# Minibinder variants against Ehrlichia ruminantium holo-[acyl-carrier-protein] synthase

The binder covers a mostly helical surface of holo-[acyl-carrier-protein] synthase from Ehrlichia ruminantium, along with an adjoining loop. This surface is rich in lysine, with aromatic and aliphatic side chains among the charged ones.

Target sequence: MIVGIGIDIVYIPRILNLWKKFGNKFLKKVFSQEEIKDSNKYTSCEGKARHFAKRFAAKEAYVKALGTGFGKSIKMSDITTYNTLYGKPQITVKKSNIDYKAELSLSDDTDYAIAFIILHKES

Starting minibinder, 71 residues: NEEFDKLLDIVRAVSKEGGVDEDAVERVEKALRRIAEDGLEVDYAMDAAFAFFSDISGRLWDQFMEALLSQ

Co-folded model of the target and the binder:
């Protein structure tokens, strides 16, 4: 049963600019330790910025799919996007009492990253 | 308490510069004060403020992040 959907589009230079200005203070506030560690597979600032922008879009899409009507405090750094061995992106949420499964799709083109989330319940 | 007051000041300043509707600002201020009155950690209030600005625009979200990290 689908319980929510969310989509978000992120202008990649927006993320790059915040990262350039604030460094690790920005990264640690927004991204999980795993997402920061995973960025090290990219050698260029542009590649890292695309990596972070996709994951930022995923966090925003996830929150949109939940609905924002009750001010539920989910830290952005508690939402992790990672790739499986086969390169498929997946999302996990730390310390969540939310009993939903999330399906994630990511894309980027030129200066934009996009994320799409479907939240569903097995029963 | 002092961390909550700083956060409220930042929320107010970013909202004023961004031309945010006064009714919306009053609502988020009340929500942040309730979090403080309930004895919750400032992290909960920060997340509520991020959600508030995210619902308005990415530019205001960025301005709030910049203000927060410049402290």
């Amino acid at each position: 049963m689908i319980v929510g959907i969310g989509i978000d589009i992120v202008y990649i230079p927006r993320i790059l600019n915040l990262w350039k200005k604030f460094g690790n203070k920005f990264l640690k506030k927004v991204f999980s330790q795993e997402e920061i560690k995973d960025s090290n597979k990219y050698t260029s600032c542009e590649g890292k910025a695309r990596h972070f922008a996709k994951r930022f879009a995923a966090k925003e899409a996830y929150v949109k799919a939940l609905g924002t009507g009750f001010g539920k405090s989910i830290k952005m750094s508690d939402i992790t996007t990672y790739n499986t061995l086969y390169g498929k992106p997946q999302i996990t949420v730390k310390k969540s009492n939310i009993d939903y499964k999330a399906e994630l799709s990511l894309s980027d083109d030129t200066d934009y990253a996009i994320a799409f989330i479907i939240l569903h319940k097995e029963s | 308490n002092e961390e909550f007051d700083k956060l409220l000041d930042i929320v107010r300043a970013v909202s004023k510069e961004g031309g945010v509707d006064e009714d919306a600002v009053e609502r988020v201020e009340k929500a942040l004060r309730r979090i403080a009155e309930d004895g919750l950690e400032v992290d909960y209030a920060m997340d509520a403020a991020f959600a508030f600005f995210s619902d308005i625009s990415g530019r205001l979200w960025d301005q709030f992040m910049e203000a927060l990290l410049s402290q």

The starting design meets the target with its third and fourth helices. Helix 3 touches target Lys29, Glu60, Ser73 and Lys75, while helix 4 lies against target Phe56 and a helical stretch running from Arg14 to Lys29.

Each candidate makes one swap in the incumbent, the best design so far. All structures, and every gain, loss or tie described here, are computed estimates rather than measurements.

## 1. p.Phe50Asp

Predicted binding verdict, p.Phe50Asp in the binder: greatly worsened. In the starting design, Phe50 on helix 3 rests against target Lys29. With aspartate there, the binder cannot be placed reliably on the target, so its new contacts are unknown. An acid beside a lysine might look attractive, but this position probably needs a nonpolar surface against the lysine's hydrocarbon stem. The starting design remains the incumbent.

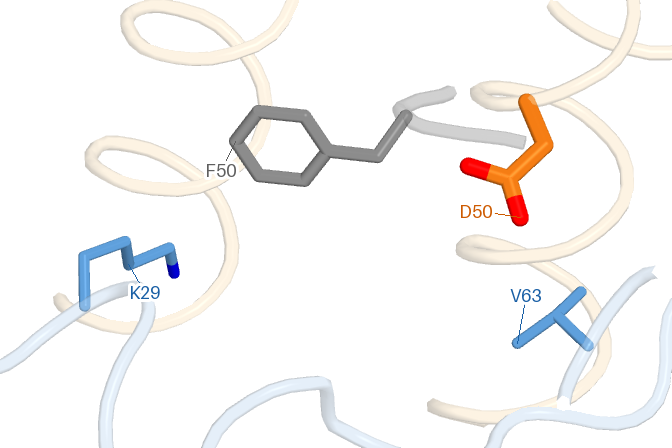
The p.Phe50Asp variant laid onto the earlier design's pose, with the old side chain in gray, the new one in orange and target Lys29 and Val63 in blue. Here and below, any dashes link polar atoms that lie close in one sampled model; the discussion ignores those that don't recur across predictions.

## 2. p.Met46Glu

If p.Met46Glu is made, the binder is predicted to bind the target better. Met46 on helix 3 only grazes target Lys29, whereas glutamate forms a salt bridge with it. Binder Phe50 and Trp61 also come into contact with target Met76. Turning a marginal contact into a charge pair plausibly explains the gain, and Glu46 is carried forward.

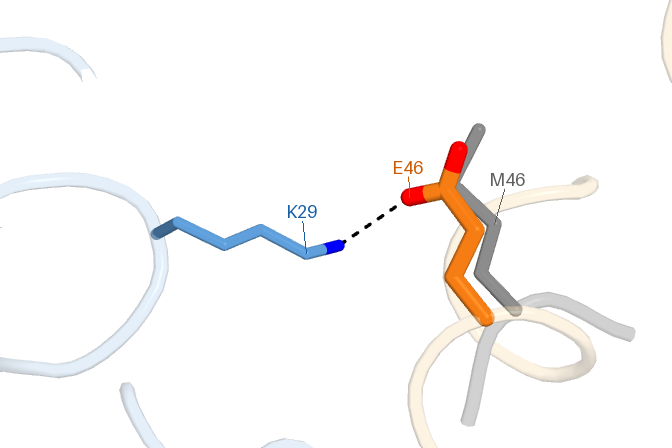
Close-up of p.Met46Glu with target Lys29.

## 3. p.Glu66Val

With p.Glu66Val, predicted affinity holds about level. Glu66 on helix 4 pairs with target Lys21 and leans on target Phe22. Valine keeps the contact with the ring but gives up the salt bridge, which suggests either that this charge pair adds little or that nonpolar contact makes up for it. The incumbent keeps Glu66.

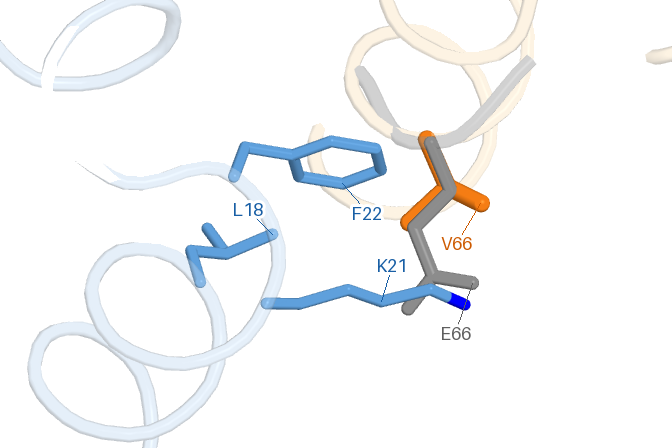
Close-up of p.Glu66Val with target Leu18, Lys21 and Phe22.

## 4. p.Asp43Thr

p.Asp43Thr in the binder: predicted to be a poorer binder than the incumbent. Asp43 on helix 3 forms a salt bridge with Lys75 in the target loop, and neutral threonine only brushes that lysine. Binder Phe50 and Trp61 also lose touch with target Met76. The missing charge pair is a likely cause, and Asp43 stays.

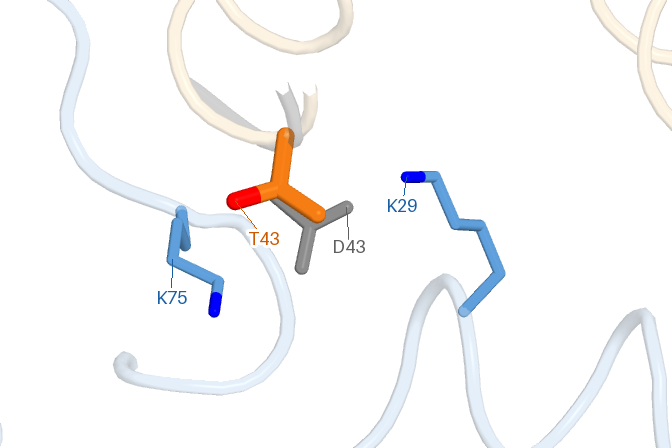
Close-up of p.Asp43Thr with target Lys29 and Lys75.

## 5. p.Leu68Glu

For the p.Leu68Glu variant, we'd expect binding to be weaker than the incumbent's. Leu68 on helix 4 has only glancing contact with target Lys29, and glutamate does no more, forming no salt bridge. The contacts of binder Phe50 and Trp61 with target Met76 disappear, so the cost may be indirect, perhaps through the way the helices sit together. Leu68 is retained.

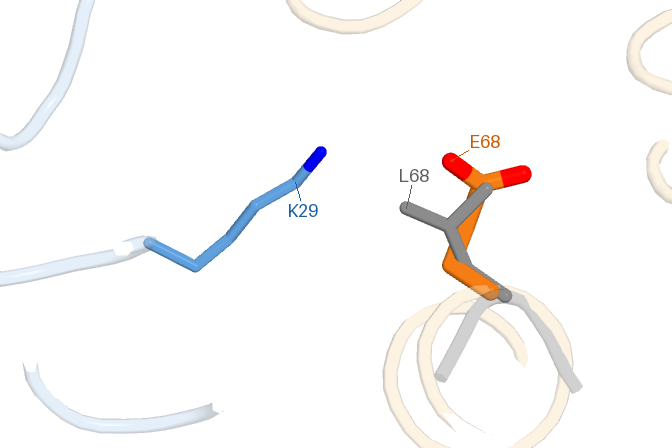
Close-up of p.Leu68Glu with target Lys29.

## 6. p.Asp43Pro

Computed binding verdict, p.Asp43Pro in the binder: worsened. The salt bridge to target Lys75 goes, and proline finds no lasting contact in its place. Binder Phe50 and Trp61 again part from target Met76. Proline can also strain a helix, but the loss of the acid, shared with the threonine candidate, is the simpler explanation. The incumbent stands.

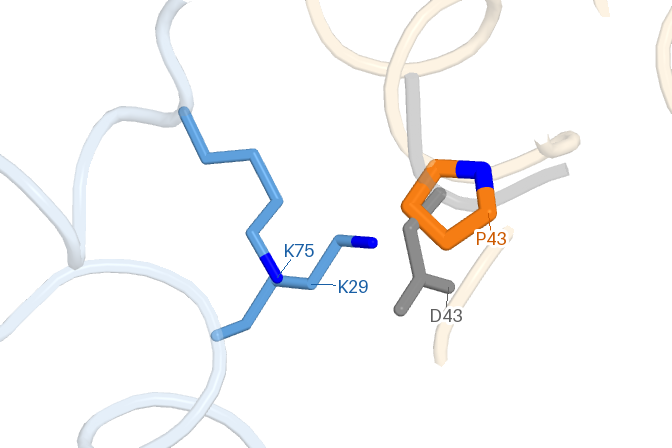
Close-up of p.Asp43Pro with target Lys29 and Lys75.

## 7. p.Asp43Lys

If p.Asp43Lys is made, the binder is expected to bind the target worse. The swap puts a positive charge next to target Lys75, where there was a salt bridge, and the same contacts with target Met76 drop out. Threonine, proline and lysine all remove the negative charge and all fall behind, which points to a preference for an acid here. Asp43 is kept.

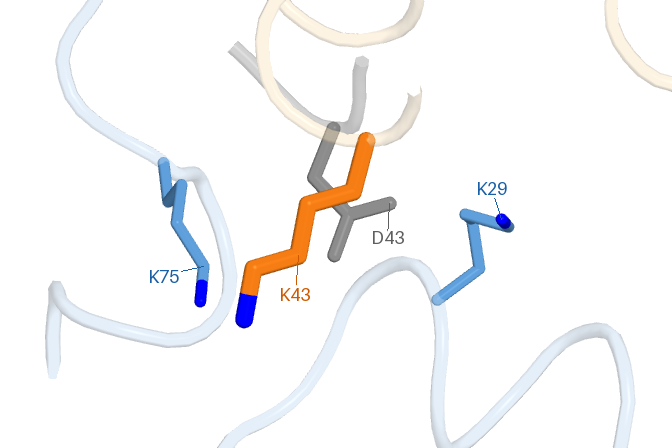
Close-up of p.Asp43Lys with target Lys29 and Lys75.

## 8. p.Phe50Met

As a result of p.Phe50Met, predicted affinity increases. Methionine lies against target Lys29 and Met76, just as phenylalanine does. Elsewhere, binder Asp47 gains a hydrogen bond to the backbone of target Met76, and binder Gln71 gains a backbone hydrogen bond with target Lys25. In exchange, binder Trp61 leaves target Met76, and binder Met65 leaves target Lys29.

Unlike aspartate, methionine keeps the position nonpolar, and its flexibility may let the binder settle more comfortably. Met50 joins Glu46 in the incumbent.

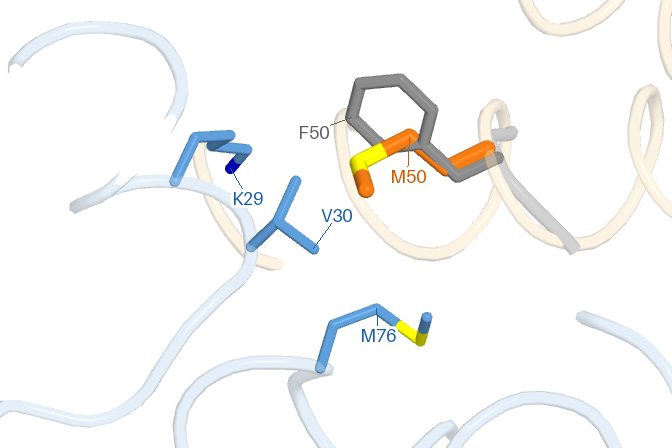
Close-up of p.Phe50Met with target Lys29, Val30 and Met76.

## 9. p.Ala51Trp

p.Ala51Trp in the binder: predicted to be a better binder than the incumbent. Ala51 on helix 3 touches only target Phe70. Tryptophan instead reaches target Lys59, Val63, Lys72, Met76 and Ile79, and hydrogen-bonds to the backbone of target Ile74. Binder Trp61 also regains target Met76.

The indole seems to fill a space bordered by the target's helix, loop and strand, offering both a broad nonpolar face and a hydrogen-bond donor. Trp51 is carried forward.

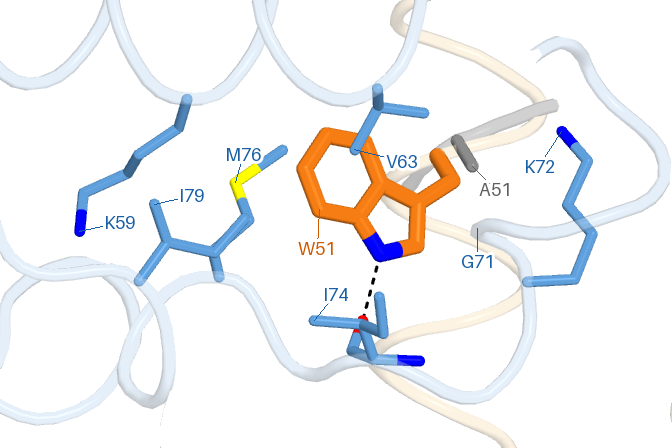
Close-up of p.Ala51Trp with target Lys59, Val63, Gly71, Lys72, Ile74, Met76 and Ile79.

## 10. p.Phe52Leu

For the p.Phe52Leu variant, we'd expect binding to be weaker than the incumbent's. Neither side chain at this helix 3 position keeps up a contact with the target, so the interface does not explain the result. The aromatic ring may support the binder's own fold. Phe52 stays.

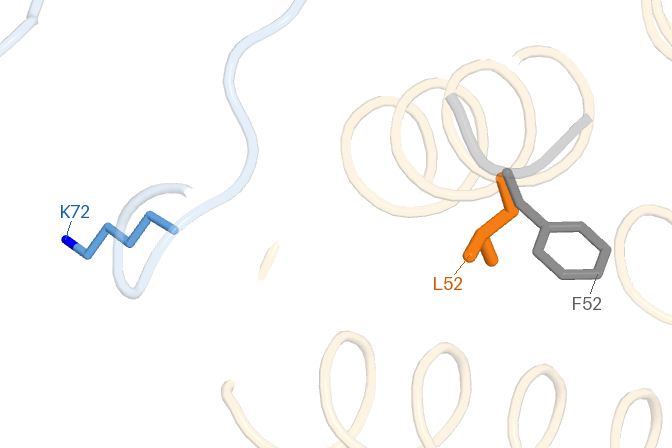
Close-up of p.Phe52Leu with target Lys72.

## 11. p.Glu66Asp

Predicted binding verdict, p.Glu66Asp in the binder: steady. The shorter acid preserves the salt bridge to target Lys21 and the contact with target Phe22, but no longer reaches target Leu18, which Glu66 touches in this incumbent. Binder Glu46 adds packing against target Lys29. Together with the valine candidate, this suggests a tolerant position. The swap is not adopted.

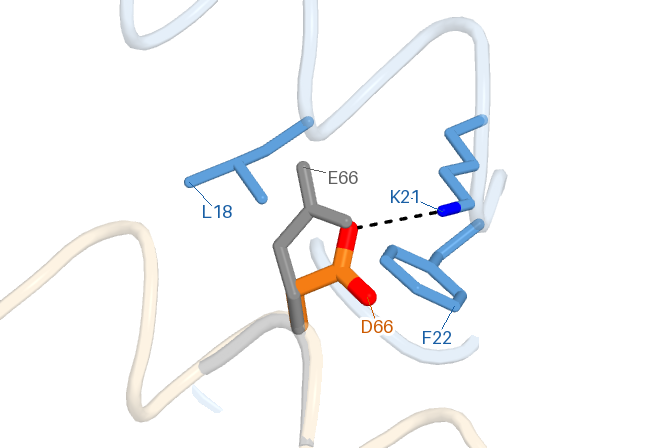
Close-up of p.Glu66Asp with target Leu18, Lys21 and Phe22.

## 12. p.Leu32Ile

If p.Leu32Ile is made, the binder is predicted to bind the target about equally well. Position 32 lies on helix 2, away from the interface, and neither residue engages the target. The fold probably accommodates either of these similarly sized hydrophobic side chains. The incumbent keeps Leu32.

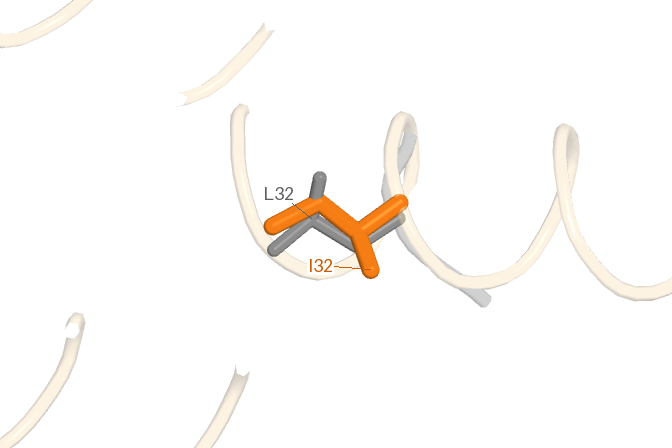
Close-up of p.Leu32Ile, with no target residue near enough to be drawn.

## 13. p.Phe52Tyr

After p.Phe52Tyr, computed affinity holds about level. Tyrosine reaches target Phe70, whereas phenylalanine has no consistent partner on the target, yet the new contact brings no clear benefit. Since tyrosine is tolerated and leucine falls behind, the aromatic ring itself may be what matters. Phe52 remains in place.

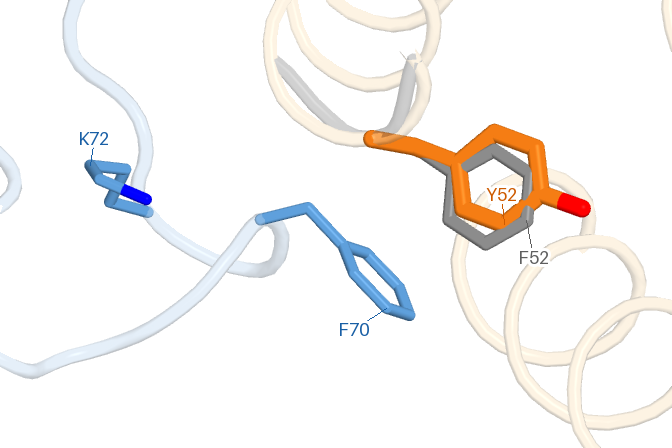
Close-up of p.Phe52Tyr with target Phe70 and Lys72.

## 14. p.Trp61Ile

p.Trp61Ile in the binder: predicted to be a far poorer binder than the incumbent. Trp61 on helix 4 spans a hydrophobic patch made of target Leu18, Phe26, Val30, Phe56 and Met76. Isoleucine retains only Phe56, and binder Leu69 also stops resting against target Lys25. The smaller, branched side chain presumably leaves much of the patch uncovered, so nonpolar character alone seems insufficient. Trp61 is kept.

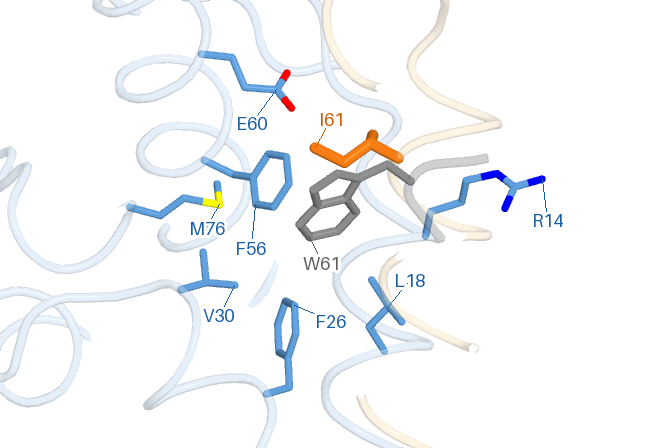
Close-up of p.Trp61Ile with target Arg14, Leu18, Phe26, Val30, Phe56, Glu60 and Met76.

## 15. p.Met65Gln

For the p.Met65Gln variant, we'd expect binding to be weaker than the incumbent's. Met65 on helix 4 sits against target Leu18 and Phe26, while glutamine keeps only Leu18. Binder Gln71 loses its backbone hydrogen bond with target Lys25, although binder Glu46 gains packing against target Lys29. Glutamine is close to methionine in size, so its polar amide is the likely mismatch with this hydrophobic patch. Met65 stays.

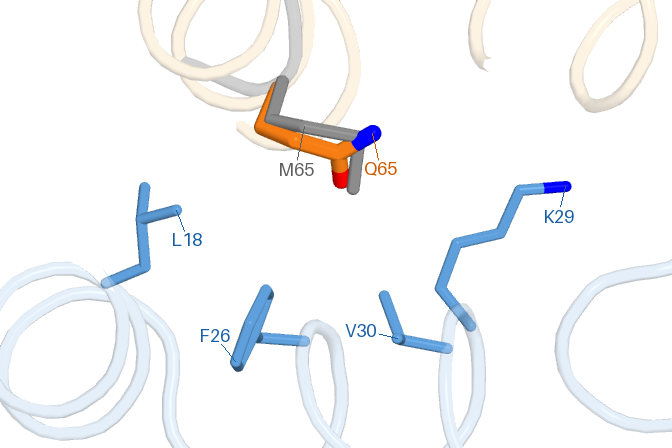
Close-up of p.Met65Gln with target Leu18, Phe26, Lys29 and Val30.

## 16. p.Asp62Phe

Modelled binding verdict, p.Asp62Phe in the binder: worsened. Asp62 on helix 4 lies alongside target Arg14 and forms a salt bridge with it. Phenylalanine touches target Arg14, Ile15 and Leu18 but cannot form that bridge. Meanwhile, binder Trp61 loses target Leu18 and Phe26, and binder Met65 also loses Phe26. The ring appears to win its contacts at the expense of a charge pair and its neighbours' packing. The incumbent is unchanged.

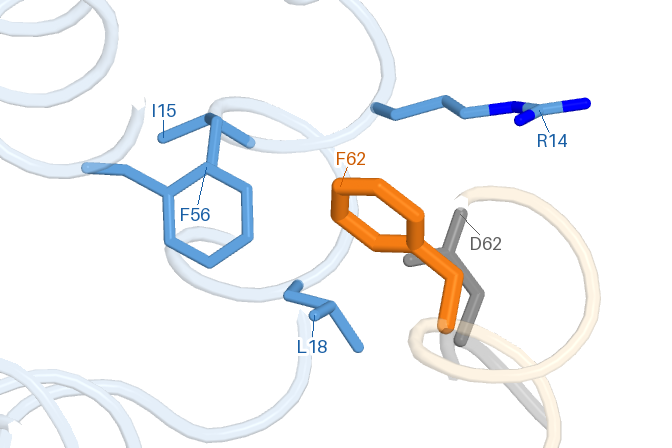
Close-up of p.Asp62Phe with target Arg14, Ile15, Leu18 and Phe56.

## The resulting design

The best design in the series is p.Met46Glu + p.Phe50Met + p.Ala51Trp. It is predicted to bind far better than the starting design, and its interface is modelled with confidence.

Final sequence: NEEFDKLLDIVRAVSKEGGVDEDAVERVEKALRRIAEDGLEVDYAEDAAMWFFSDISGRLWDQFMEALLSQ

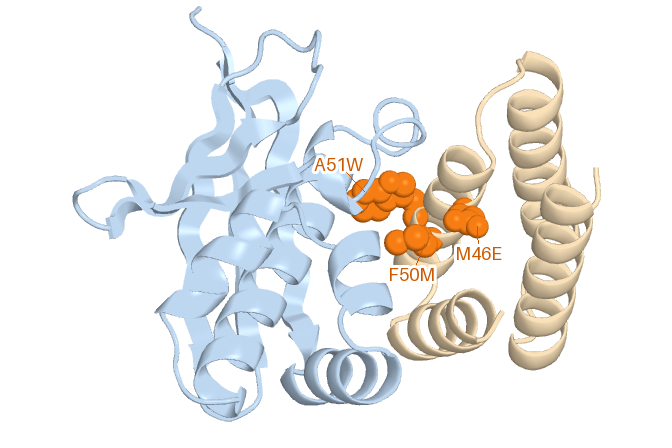
The whole final complex, with the target in pale blue, the binder in pale orange and the side chains that differ from the start as orange spheres.

## What this target wants from a binder

The predictions favor a large aromatic anchor on each contacting helix. Binder Trp61 covers the target patch around Phe26, Val30 and Phe56, while binder Trp51 fits among target Val63, Met76 and Ile79 and hydrogen-bonds to the loop backbone. Beside them, flexible nonpolar side chains are favored: binder Met50 against target Lys29 and Met76, and binder Met65 against target Leu18 and Phe26.

Around this core, the predictions favor acids that can reach the target's basic residues. Binder Asp43, Glu46 and Asp62 pair with target Lys75, Lys29 and Arg14, respectively. Binder position 66 is more forgiving, accepting glutamate, aspartate or valine. Binder Tyr44, Asp47, Ser54, Leu69 and Gln71 also contact the target, but no candidate tests them.

In the binder, the predictions argue against shrinking Trp61, putting an acid at position 50 or an amide at 65, and removing the acids at 43 or 62. They also disfavor an acid that finds no salt bridge at 68 and the loss of the aromatic ring at 52, even though both positions have little contact with the target.